# Nanobody mutants at the surface of a yeast Cx9C domain protein

## Sequences and binding site

Target sequence: MDQTKPGFLDQFLLEDISRHCPHQFLSFHQCMTLPQPDPNQCFQQQVDLTKCIKTSVPSFAKIQNECFGKMQAYEACLKMNKSNTKSCSHELQNLRNCAFGTIDK

Starting nanobody (VHH) sequence: EVQLLESGGGEVQPGGSLRLSCAASGFTFRGAISSWYRQAPGKQREWVSVILTDGRTDYAESVKGRFTISRDNAKNTLYLQMSSLRAEDTAVYYCAKTIFKNFRFVFYWGQGTLVTVKP

Predicted complex (target, then binder):
């Protein structure tokens, strides 16, 4: 596994999410299969999954504790740039670097 | 670039068996959650089965005991073994792949393979 690739962190986090939030993930996944989804069709399932990730996934808990400022900067940038998320690549890289250092320990 | 291609669909008699395959390119199944969905004529797409990153599986109640999801990481291929097929299993079957990228879930879909169970 090449630890310098962005995909390593992404894969690690997905594994941790599926391990600790399988029911919330499955519920969200099933909802996303509905034909003609509107913007709010899976809102409750998304909220439930997000809450589970923040409270019950150890890797995210560590990232939230150690990288809070960078996470907030990335989220704020995404809110300001909903139609062009590539403009948040600096904030994403800062968060990724912090998160990777947190998980690699 | 991620591509998913289903195969193995066809016509079968009630009580028969089929094995569907989903070949993936542009990523490996090891780092993703993989699933099967189906859409019968005139109906909404419904979930059939999932295999999680750690190998745990789950099934829709309507297919439990008859369908088995599996994967072969060396071949980068997802499978659905269908047995004891019924007329209501007639549908286009889709494989799906879910990854986590840049702190967001991303979903990929194949084009589908048709399974017809003659009444």
């Amino acid at each position: 596994m090449d630890q310098t690739k962005p995909g390593f962190l992404d894969q690690f986090l997905l594994e941790d999410i599926s391990r600790h939030c399988p029911h919330q993930f499955l519920s969200f996944h099933q909802c996303m299969t509905l034909p003609q989804p509107d913007p709010n069709q899976c809102f409750q399932q998304q909220v439930d999954l997000t809450k589970c990730i923040k409270t019950s996934v150890p890797s995210f808990a560590k990232i939230q504790n150690e990288c809070f400022g960078k996470m907030q900067a990335y989220e704020a940038c995404l809110k300001m740039n909903k139609s062009n998320t590539k403009s948040c690549s600096h904030e994403l890289q800062n968060l990724r670097n912090c998160a990777f250092g947190t998980i690699d320990k | 670039e991620v591509q998913l291609l289903e195969s193995g669909g066809g016509e079968v008699q009630p009580g028969g068996s089929l094995r569907l395959s989903c070949a993936a390119s542009g990523f490996t199944f090891r780092g993703a959650i993989s699933s099967w969905y189906r859409q019968a004529p005139g109906k909404q797409r419904e979930w059939v089965s999932v295999i999680l990153t750690d190998g745990r599986t789950d099934y829709a109640e309507s297919v439990k005991g008859r369908f088995t999801i599996s994967r072969d990481n060396a071949k980068n291929t997802l499978y659905l073994q269908m047995s004891s097929l019924r007329a209501e299993d007639t549908a286009v079957y889709y494989c799906a792949k879910t990854i986590f990228k840049n702190f967001r879930f991303v979903f990929y879909w194949g084009q589908g393979t048709l399974v017809t169970v003659k009444p």

The target is an IMS import disulfide relay-system CHCH-CHCH-like Cx9C domain-containing protein from Saccharomycetales. All structures and binding outcomes described here are computed predictions, and none has been measured. Numbering is sequential along each chain and follows no antibody scheme.

The site is mostly helical. In the starting design, CDR3 phenylalanines cover a nonpolar surface that includes target Leu13, Leu14, Ile17, Phe25 and Leu95. CDR1 touches target Leu14 and Phe25, CDR2 reaches target Ser18 and Leu26, and framework aromatics lie along the target helix bearing His29 and Thr33. Each mutant is made from, and compared with, the best design so far, called the working design.

## CDR3 and CDR1 against the target helices

F103T weakens the modelled interaction, so the starting sequence remains the working design. Binder Phe103, in CDR3, nestles among target Leu13, Phe60, Leu92 and Leu95. The mutant cannot be placed reliably on the target, which leaves its contacts unknown, but a small, polar threonine is probably a poor match for such oily surroundings.

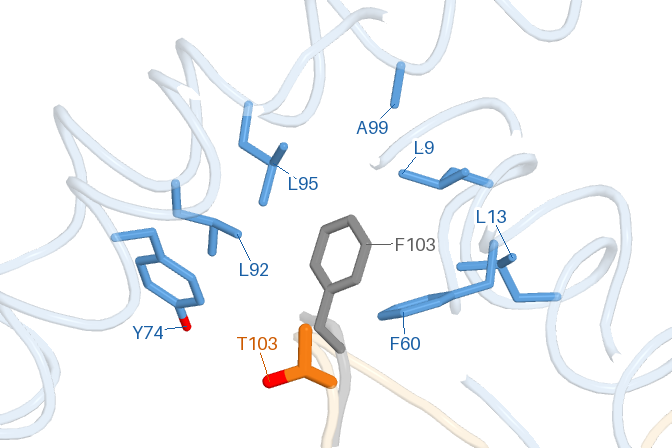
F103T is shown with the old side chain in gray, the new one in orange and target residues, including Leu13, Phe60, Leu92 and Leu95, in blue. Only one of the repeated predictions is pictured each time, with dashes for its possible hydrogen bonds; some don't hold up in repeat predictions, and the text doesn't count them.

With I33V in CDR1, the modelled interaction gets stronger, and this mutant becomes the working design. Binder Ile33 touches target Leu14 and Phe25, whereas valine touches Phe25 and His29. Binder Ser35 also comes against target His29, while binder Thr53 leaves target Glu15. Valine keeps the branched, nonpolar character with one carbon fewer, which may let this stretch settle closer to the helix.

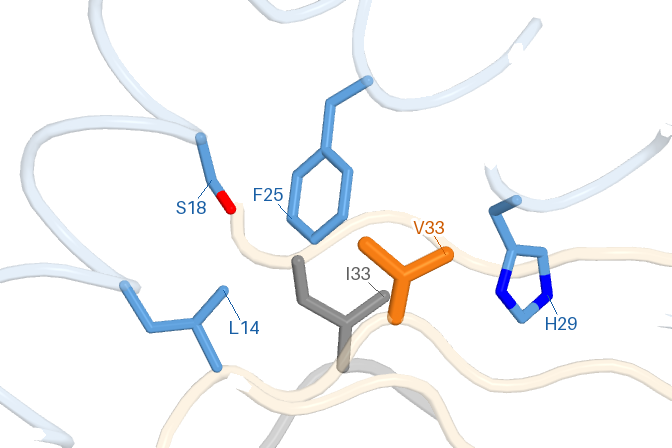
I33V is shown with target Leu14, Ser18, Phe25 and His29.

F107Y makes the modelled interaction much weaker and is not kept. In the working design, binder Phe107 of CDR3 rests on target Phe28 and Met32. The mutant yields no dependable bound arrangement. Tyrosine differs only by a hydroxyl, so the ring tip may lack either the room or the hydrogen-bonding partner that this group needs.

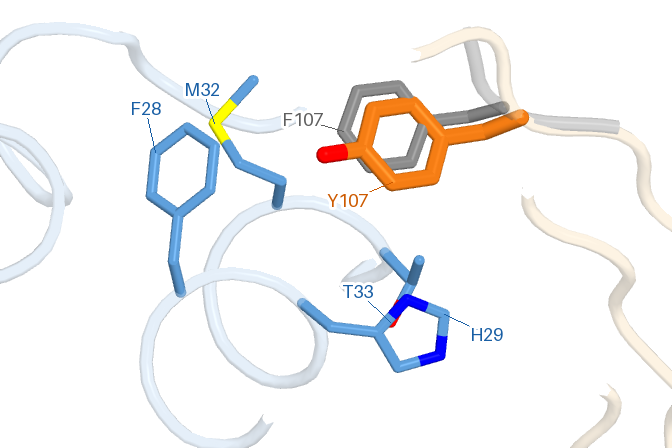
F107Y appears beside target Phe28, His29, Met32 and Thr33.

## CDR2 and the central nonpolar patch

The modelled interaction gets much stronger with L52W, which is carried forward. Binder Leu52 in CDR2 reaches only target Leu26, while tryptophan spreads across Ser18, Pro22, Phe25 and Leu26. The broad indole probably buries surface that leucine leaves open, and proline rings are good partners for aromatic faces. Nearby, binder Val33 gains target Leu14, and binder Tyr37 takes over from Val33 and Ser35 at target His29, both touching it and hydrogen bonding to it.

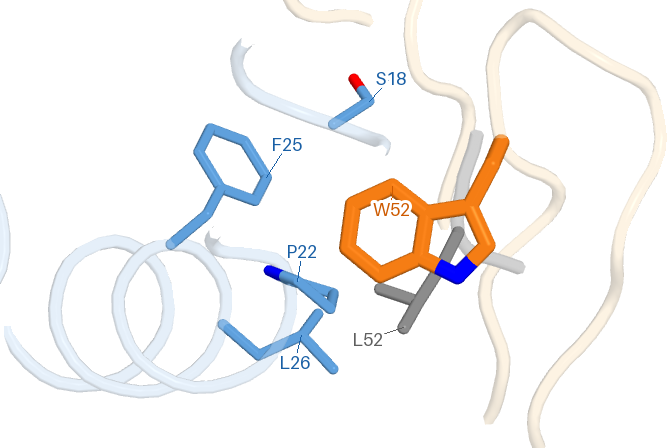
L52W is drawn with target Ser18, Pro22, Phe25 and Leu26.

F100H, in CDR3, gives a weaker modelled interaction and is set aside. Binder Phe100 lies against target Leu13, Leu14, Ile17 and Phe60. Histidine keeps the leucines and forms a hydrogen bond to target Asp10, but no longer reaches Ile17 or Phe60. Binder Phe107 also loses target Phe25. The polar gains, which include hydrogen bonds from binder Thr98 and the Phe103 backbone, apparently do not repay the lost nonpolar packing.

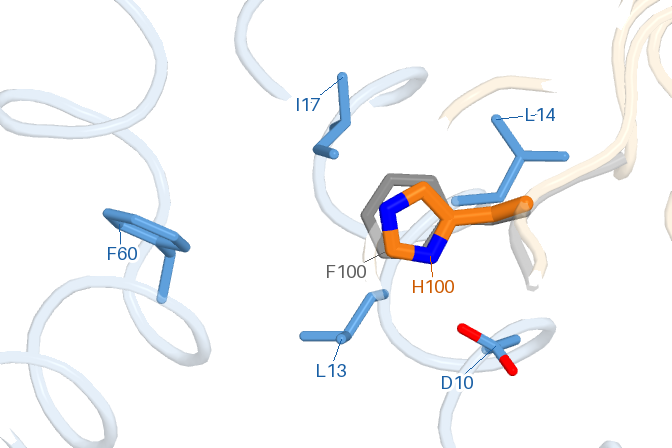
F100H is shown among target Asp10, Leu13, Leu14, Ile17 and Phe60.

## CDR1 and the base of CDR3

A32L leaves the modelled interaction essentially unchanged, and the working design keeps alanine. Either side chain at this CDR1 position only grazes target Leu14, so the added bulk seems to find nothing to fill. Changes elsewhere may offset each other: binder Phe29 gains target Lys5 and Pro6, for example, while binder Phe100 loses target Phe60.

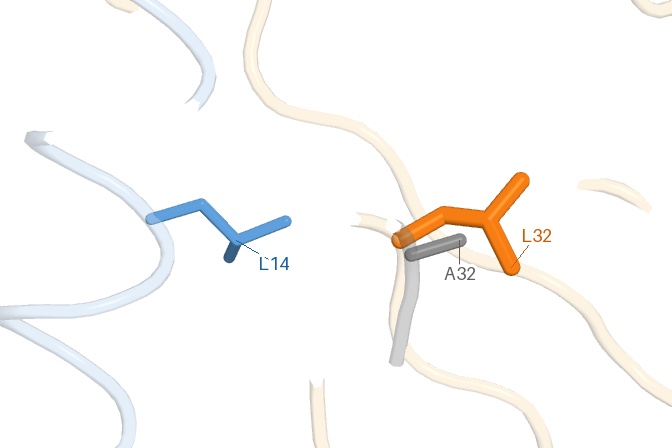
A32L is shown next to target Leu14.

With T98A, the modelled interaction is about as strong as before, and the mutation is not adopted. At the base of CDR3, both threonine and alanine touch target Phe25, suggesting that the threonine hydroxyl contributes little here. Binder Arg45 and Trp47 gain hydrogen bonds to the target, while binder Tyr37 and Arg56 lose theirs.

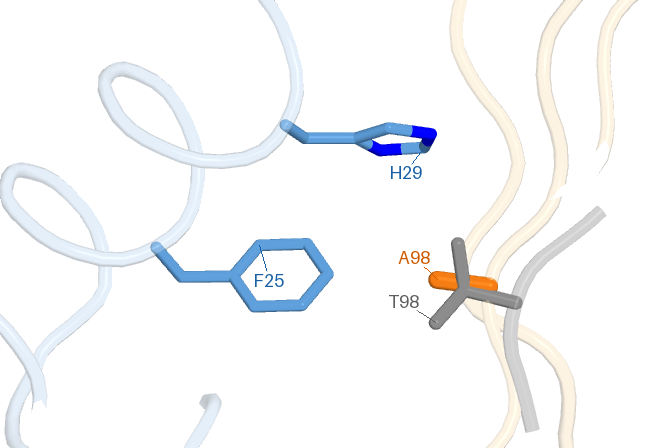
T98A appears with target Phe25 and His29.

Together, A32V and S35D weaken the modelled interaction, and neither is retained. Binder Val32 has the same glancing contact with target Leu14 as alanine. Binder Asp35 hydrogen bonds to target His29, which serine hardly reaches, but binder Tyr37 loses its own bond to that histidine. Placing a carboxylate in the interface may cost more in lost hydration than the exchange returns, although the two CDR1 mutations cannot be judged separately.

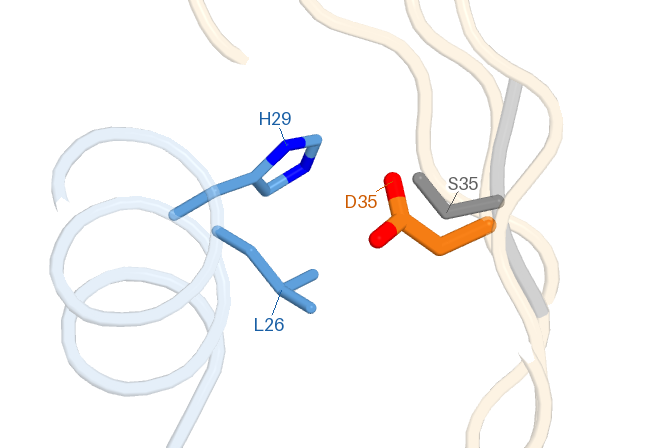
S35D is drawn with target Leu26 and His29.

## The CDR3 tip and the target's N-terminal segment

The mutant combining I99T and F103I has a much weaker modelled interaction and is dropped. Binder residue 99 only skims target Leu14 in either form. Binder Ile103 keeps the phenylalanine's contacts with target Leu13 and Leu95, and its backbone adds a hydrogen bond to target Asp10, while binder Phe107 loses target Phe25. These contacts do not explain so large a decline. A branched side chain may fill the space less well than a flat ring, but I99T could also contribute.

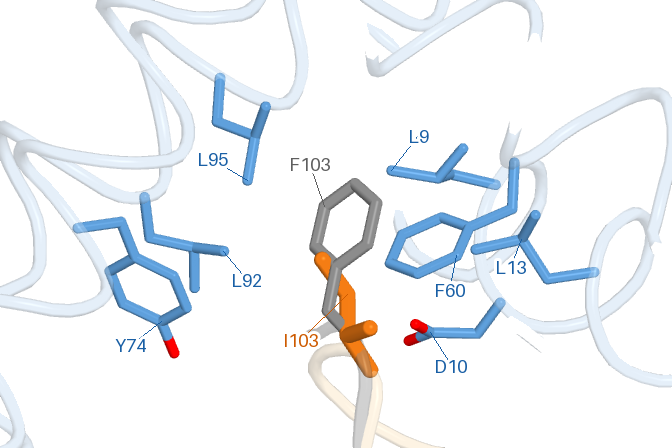
F103I is shown with target residues including Asp10, Leu13, Phe60 and Leu95.

Pairing S35A with N102W also makes the modelled interaction much weaker, leaving the working design as it is. Binder Ala35, like serine, has little contact with target His29. Binder Trp102 preserves the asparagine's backbone hydrogen bond to target Asp10 and its contact with Leu92, and additionally leans on target Arg96. Binder Phe107 again loses target Phe25. A bulky indole may be ill suited to a spot flanked by charged residues, though this pair does not isolate the cause.

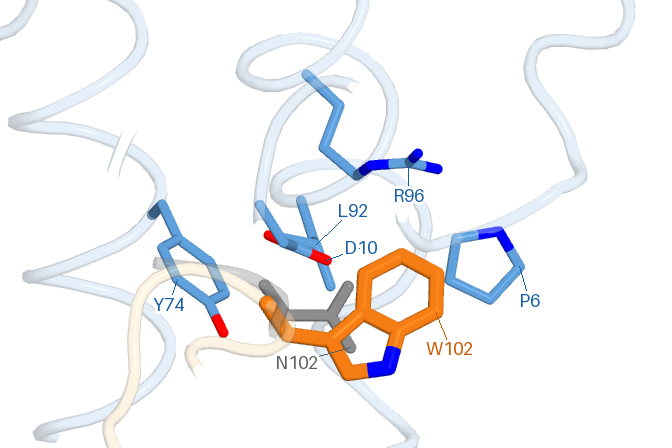
N102W appears among target Pro6, Asp10, Tyr74, Leu92 and Arg96.

F103Y alone produces a much weaker modelled interaction and is not kept. Tyrosine still touches target Leu13 and Leu95 and picks up Phe60, while binder Phe100 loses target Phe60 and binder Phe107 loses target Phe25. One plausible reading is that the hydroxyl is hard to accommodate in this largely nonpolar pocket, even when the ring keeps its partners.

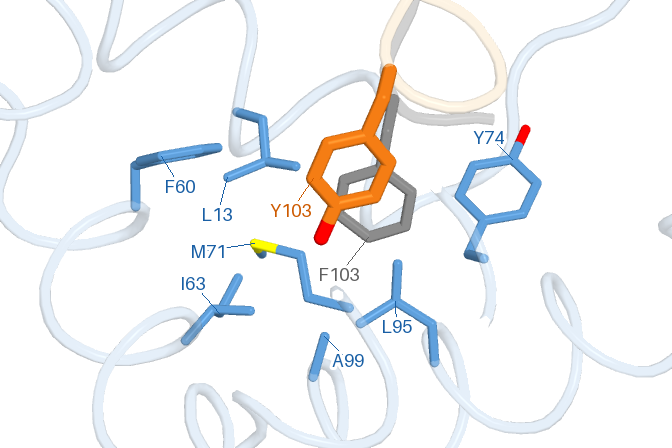
F103Y is drawn with target residues including Leu13, Phe60, Tyr74 and Leu95.

K101L and R104Q together strengthen the modelled interaction, and both enter the working design. Binder Lys101 only brushes target Asp10, whereas leucine lies along Thr4, Lys5 and Pro6 in the target's N-terminal loop. Binder Arg104 has a marginal contact with target Leu78, and glutamine has no persistent partner. In addition, binder Ile99 meets target Pro6, and binder Asn102 hydrogen bonds to the backbone of target Gln3. Engaging this loop is a likely source of the gain, but the pair also removes two positive charges, and neither mutation can take sole credit.

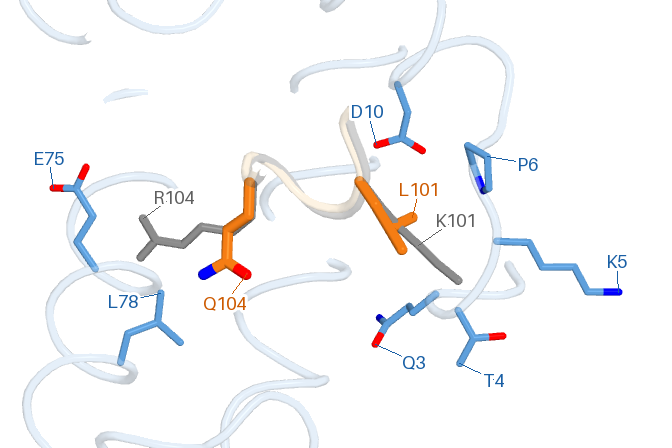
K101L and R104Q are shown with target residues including Gln3, Thr4, Lys5, Pro6, Asp10 and Leu78.

The modelled interaction gets much weaker with N102M, so asparagine stays. Binder Asn102 hydrogen bonds to target Arg96 and to the backbone of target Gln3, linking opposite ends of the target chain. Methionine touches target Gln3 and Leu92 and keeps the backbone bond to Asp10, but those linking bonds disappear, and binder Leu101 slips off target Pro6. The position appears to need a compact amide that can both donate and accept hydrogen bonds.

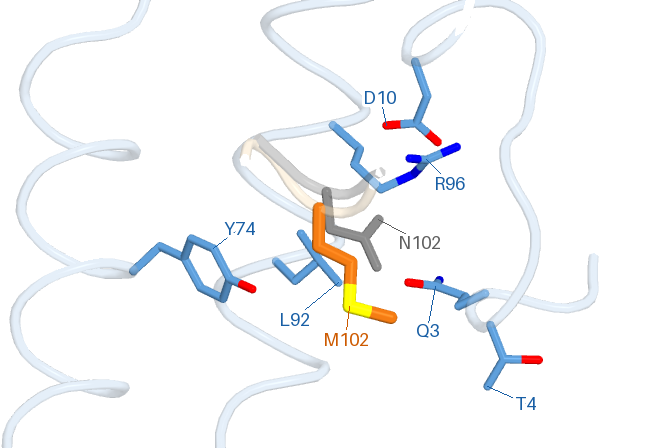
N102M appears with target residues including Gln3, Asp10, Leu92 and Arg96.

## Aromatic contacts and the edge of the site

W52F greatly weakens the modelled interaction, and the working design retains tryptophan. Phenylalanine at this CDR2 position holds target Ser18 and Phe25 but gives up Pro22 and Leu26. In the binder framework, Gln44 loses target Leu34 and Trp109 loses target His29, though Trp47 gains target Gln30. Leucine and phenylalanine each cover only part of the patch, which suggests that the full span of the indole matters more than aromatic character alone.

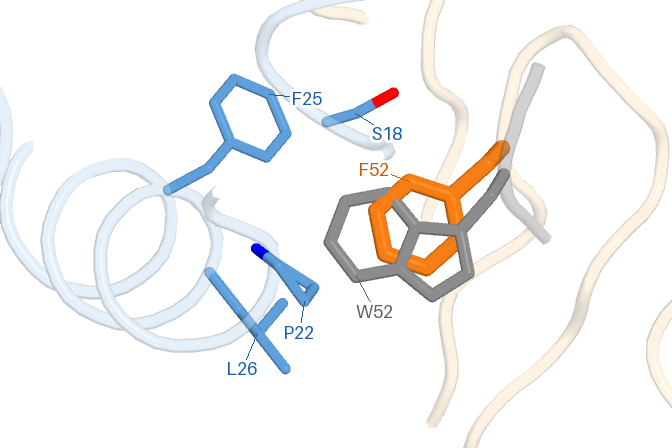
W52F is shown against target Ser18, Pro22, Phe25 and Leu26.

With R30S and L101A, the modelled interaction gets weaker, and the pair is discarded. Binder Arg30 in CDR1 scarcely reaches target Gln11, and serine makes no lasting contact. Binder Ala101 loses the leucine's packing against target Thr4, Lys5 and Pro6. Binder Ile99 also leaves target Pro6, and binder Asn102 loses its bond to target Gln3. This fits the idea that leucine helps hold the N-terminal loop, although an effect of R30S cannot be excluded.

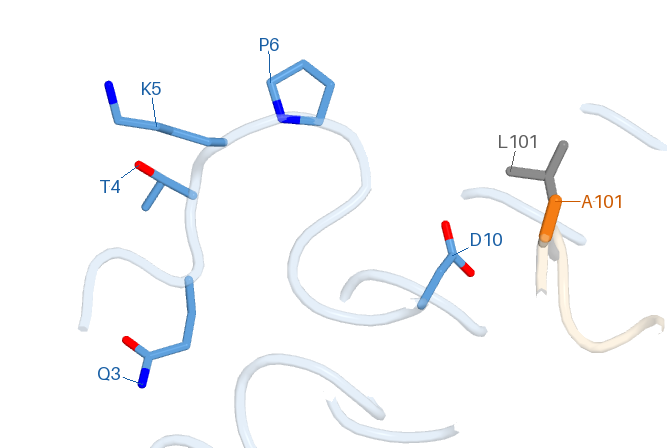
L101A is drawn with target Gln3, Thr4, Lys5, Pro6 and Asp10.

F100D leaves the modelled interaction much weaker and is not carried forward. Binder Phe100 covers target Leu13, Leu14 and Ile17, and the aspartate mutant's position on the target is too uncertain to describe. A short, charged side chain would cover this patch poorly and could be repelled by nearby target Asp10. As with histidine, the result points to a need for nonpolar bulk.

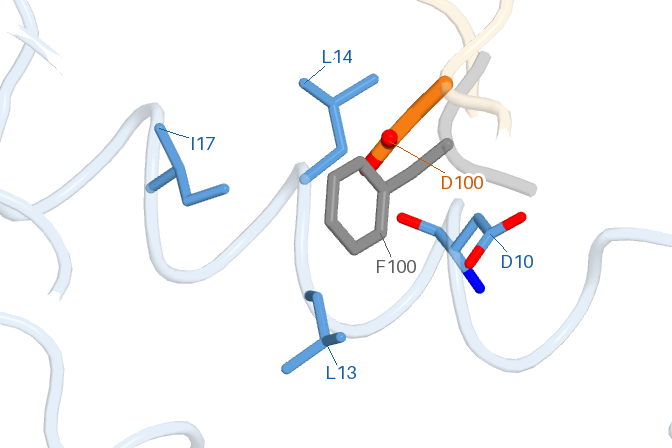
F100D appears among target Asp10, Leu13, Leu14 and Ile17.

F103Y, now made in the design carrying K101L and R104Q, again gives a much weaker modelled interaction, and phenylalanine stays. Tyrosine retains target Leu13 and Leu95 and adds Phe60 and Tyr74, so lost contacts do not account for the outcome. Its recurrence in a second background supports the inference that crowding or burying the hydroxyl is costly.

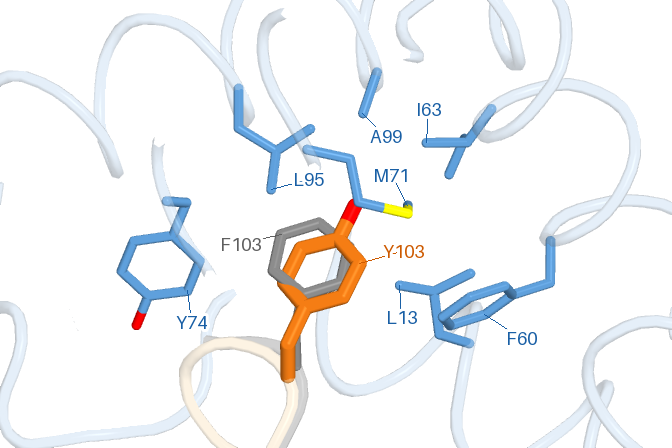
F103Y is shown with target Leu13, Phe60, Ile63, Met71, Tyr74, Leu95 and Ala99.

## The whole interface

The best design overall carries I33V, L52W, K101L and R104Q. Its modelled interaction is much stronger than that of the starting design, and its interface is predicted with confidence.

Final nanobody sequence: EVQLLESGGGEVQPGGSLRLSCAASGFTFRGAVSSWYRQAPGKQREWVSVIWTDGRTDYAESVKGRFTISRDNAKNTLYLQMSSLRAEDTAVYYCAKTIFLNFQFVFYWGQGTLVTVKP

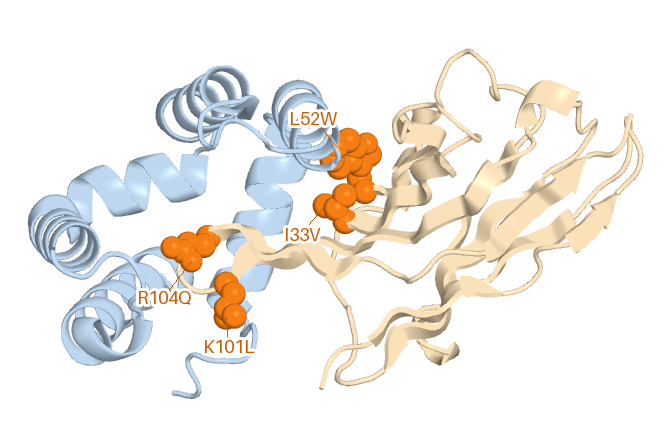
The final complex is shown with the target in pale blue, the binder in pale orange and the side chains that differ from the start as orange spheres.

The predictions favor a binder that covers the target's nonpolar helical surface with CDR3 phenylalanines at positions 100, 103 and 107, and spans target Ser18, Pro22, Phe25 and Leu26 with a CDR2 tryptophan at 52. Binder Phe105 and framework residues Tyr37, Trp47 and Trp109 also line the interface, though no mutant tests them. Valine is preferred to isoleucine at binder position 33. Toward the target's N-terminal loop, the favored binder combination is Asn102 for hydrogen bonding and Leu101 for packing, accompanied by Gln104.

Extra bulk at binder position 32 and trimming at 98 bring no predicted benefit. The changes to avoid in the binder are polar or charged residues at 100, threonine at 103, a ring hydroxyl at 103 or 107, a smaller side chain at 52, and a larger, nonpolar replacement for the amide at 102.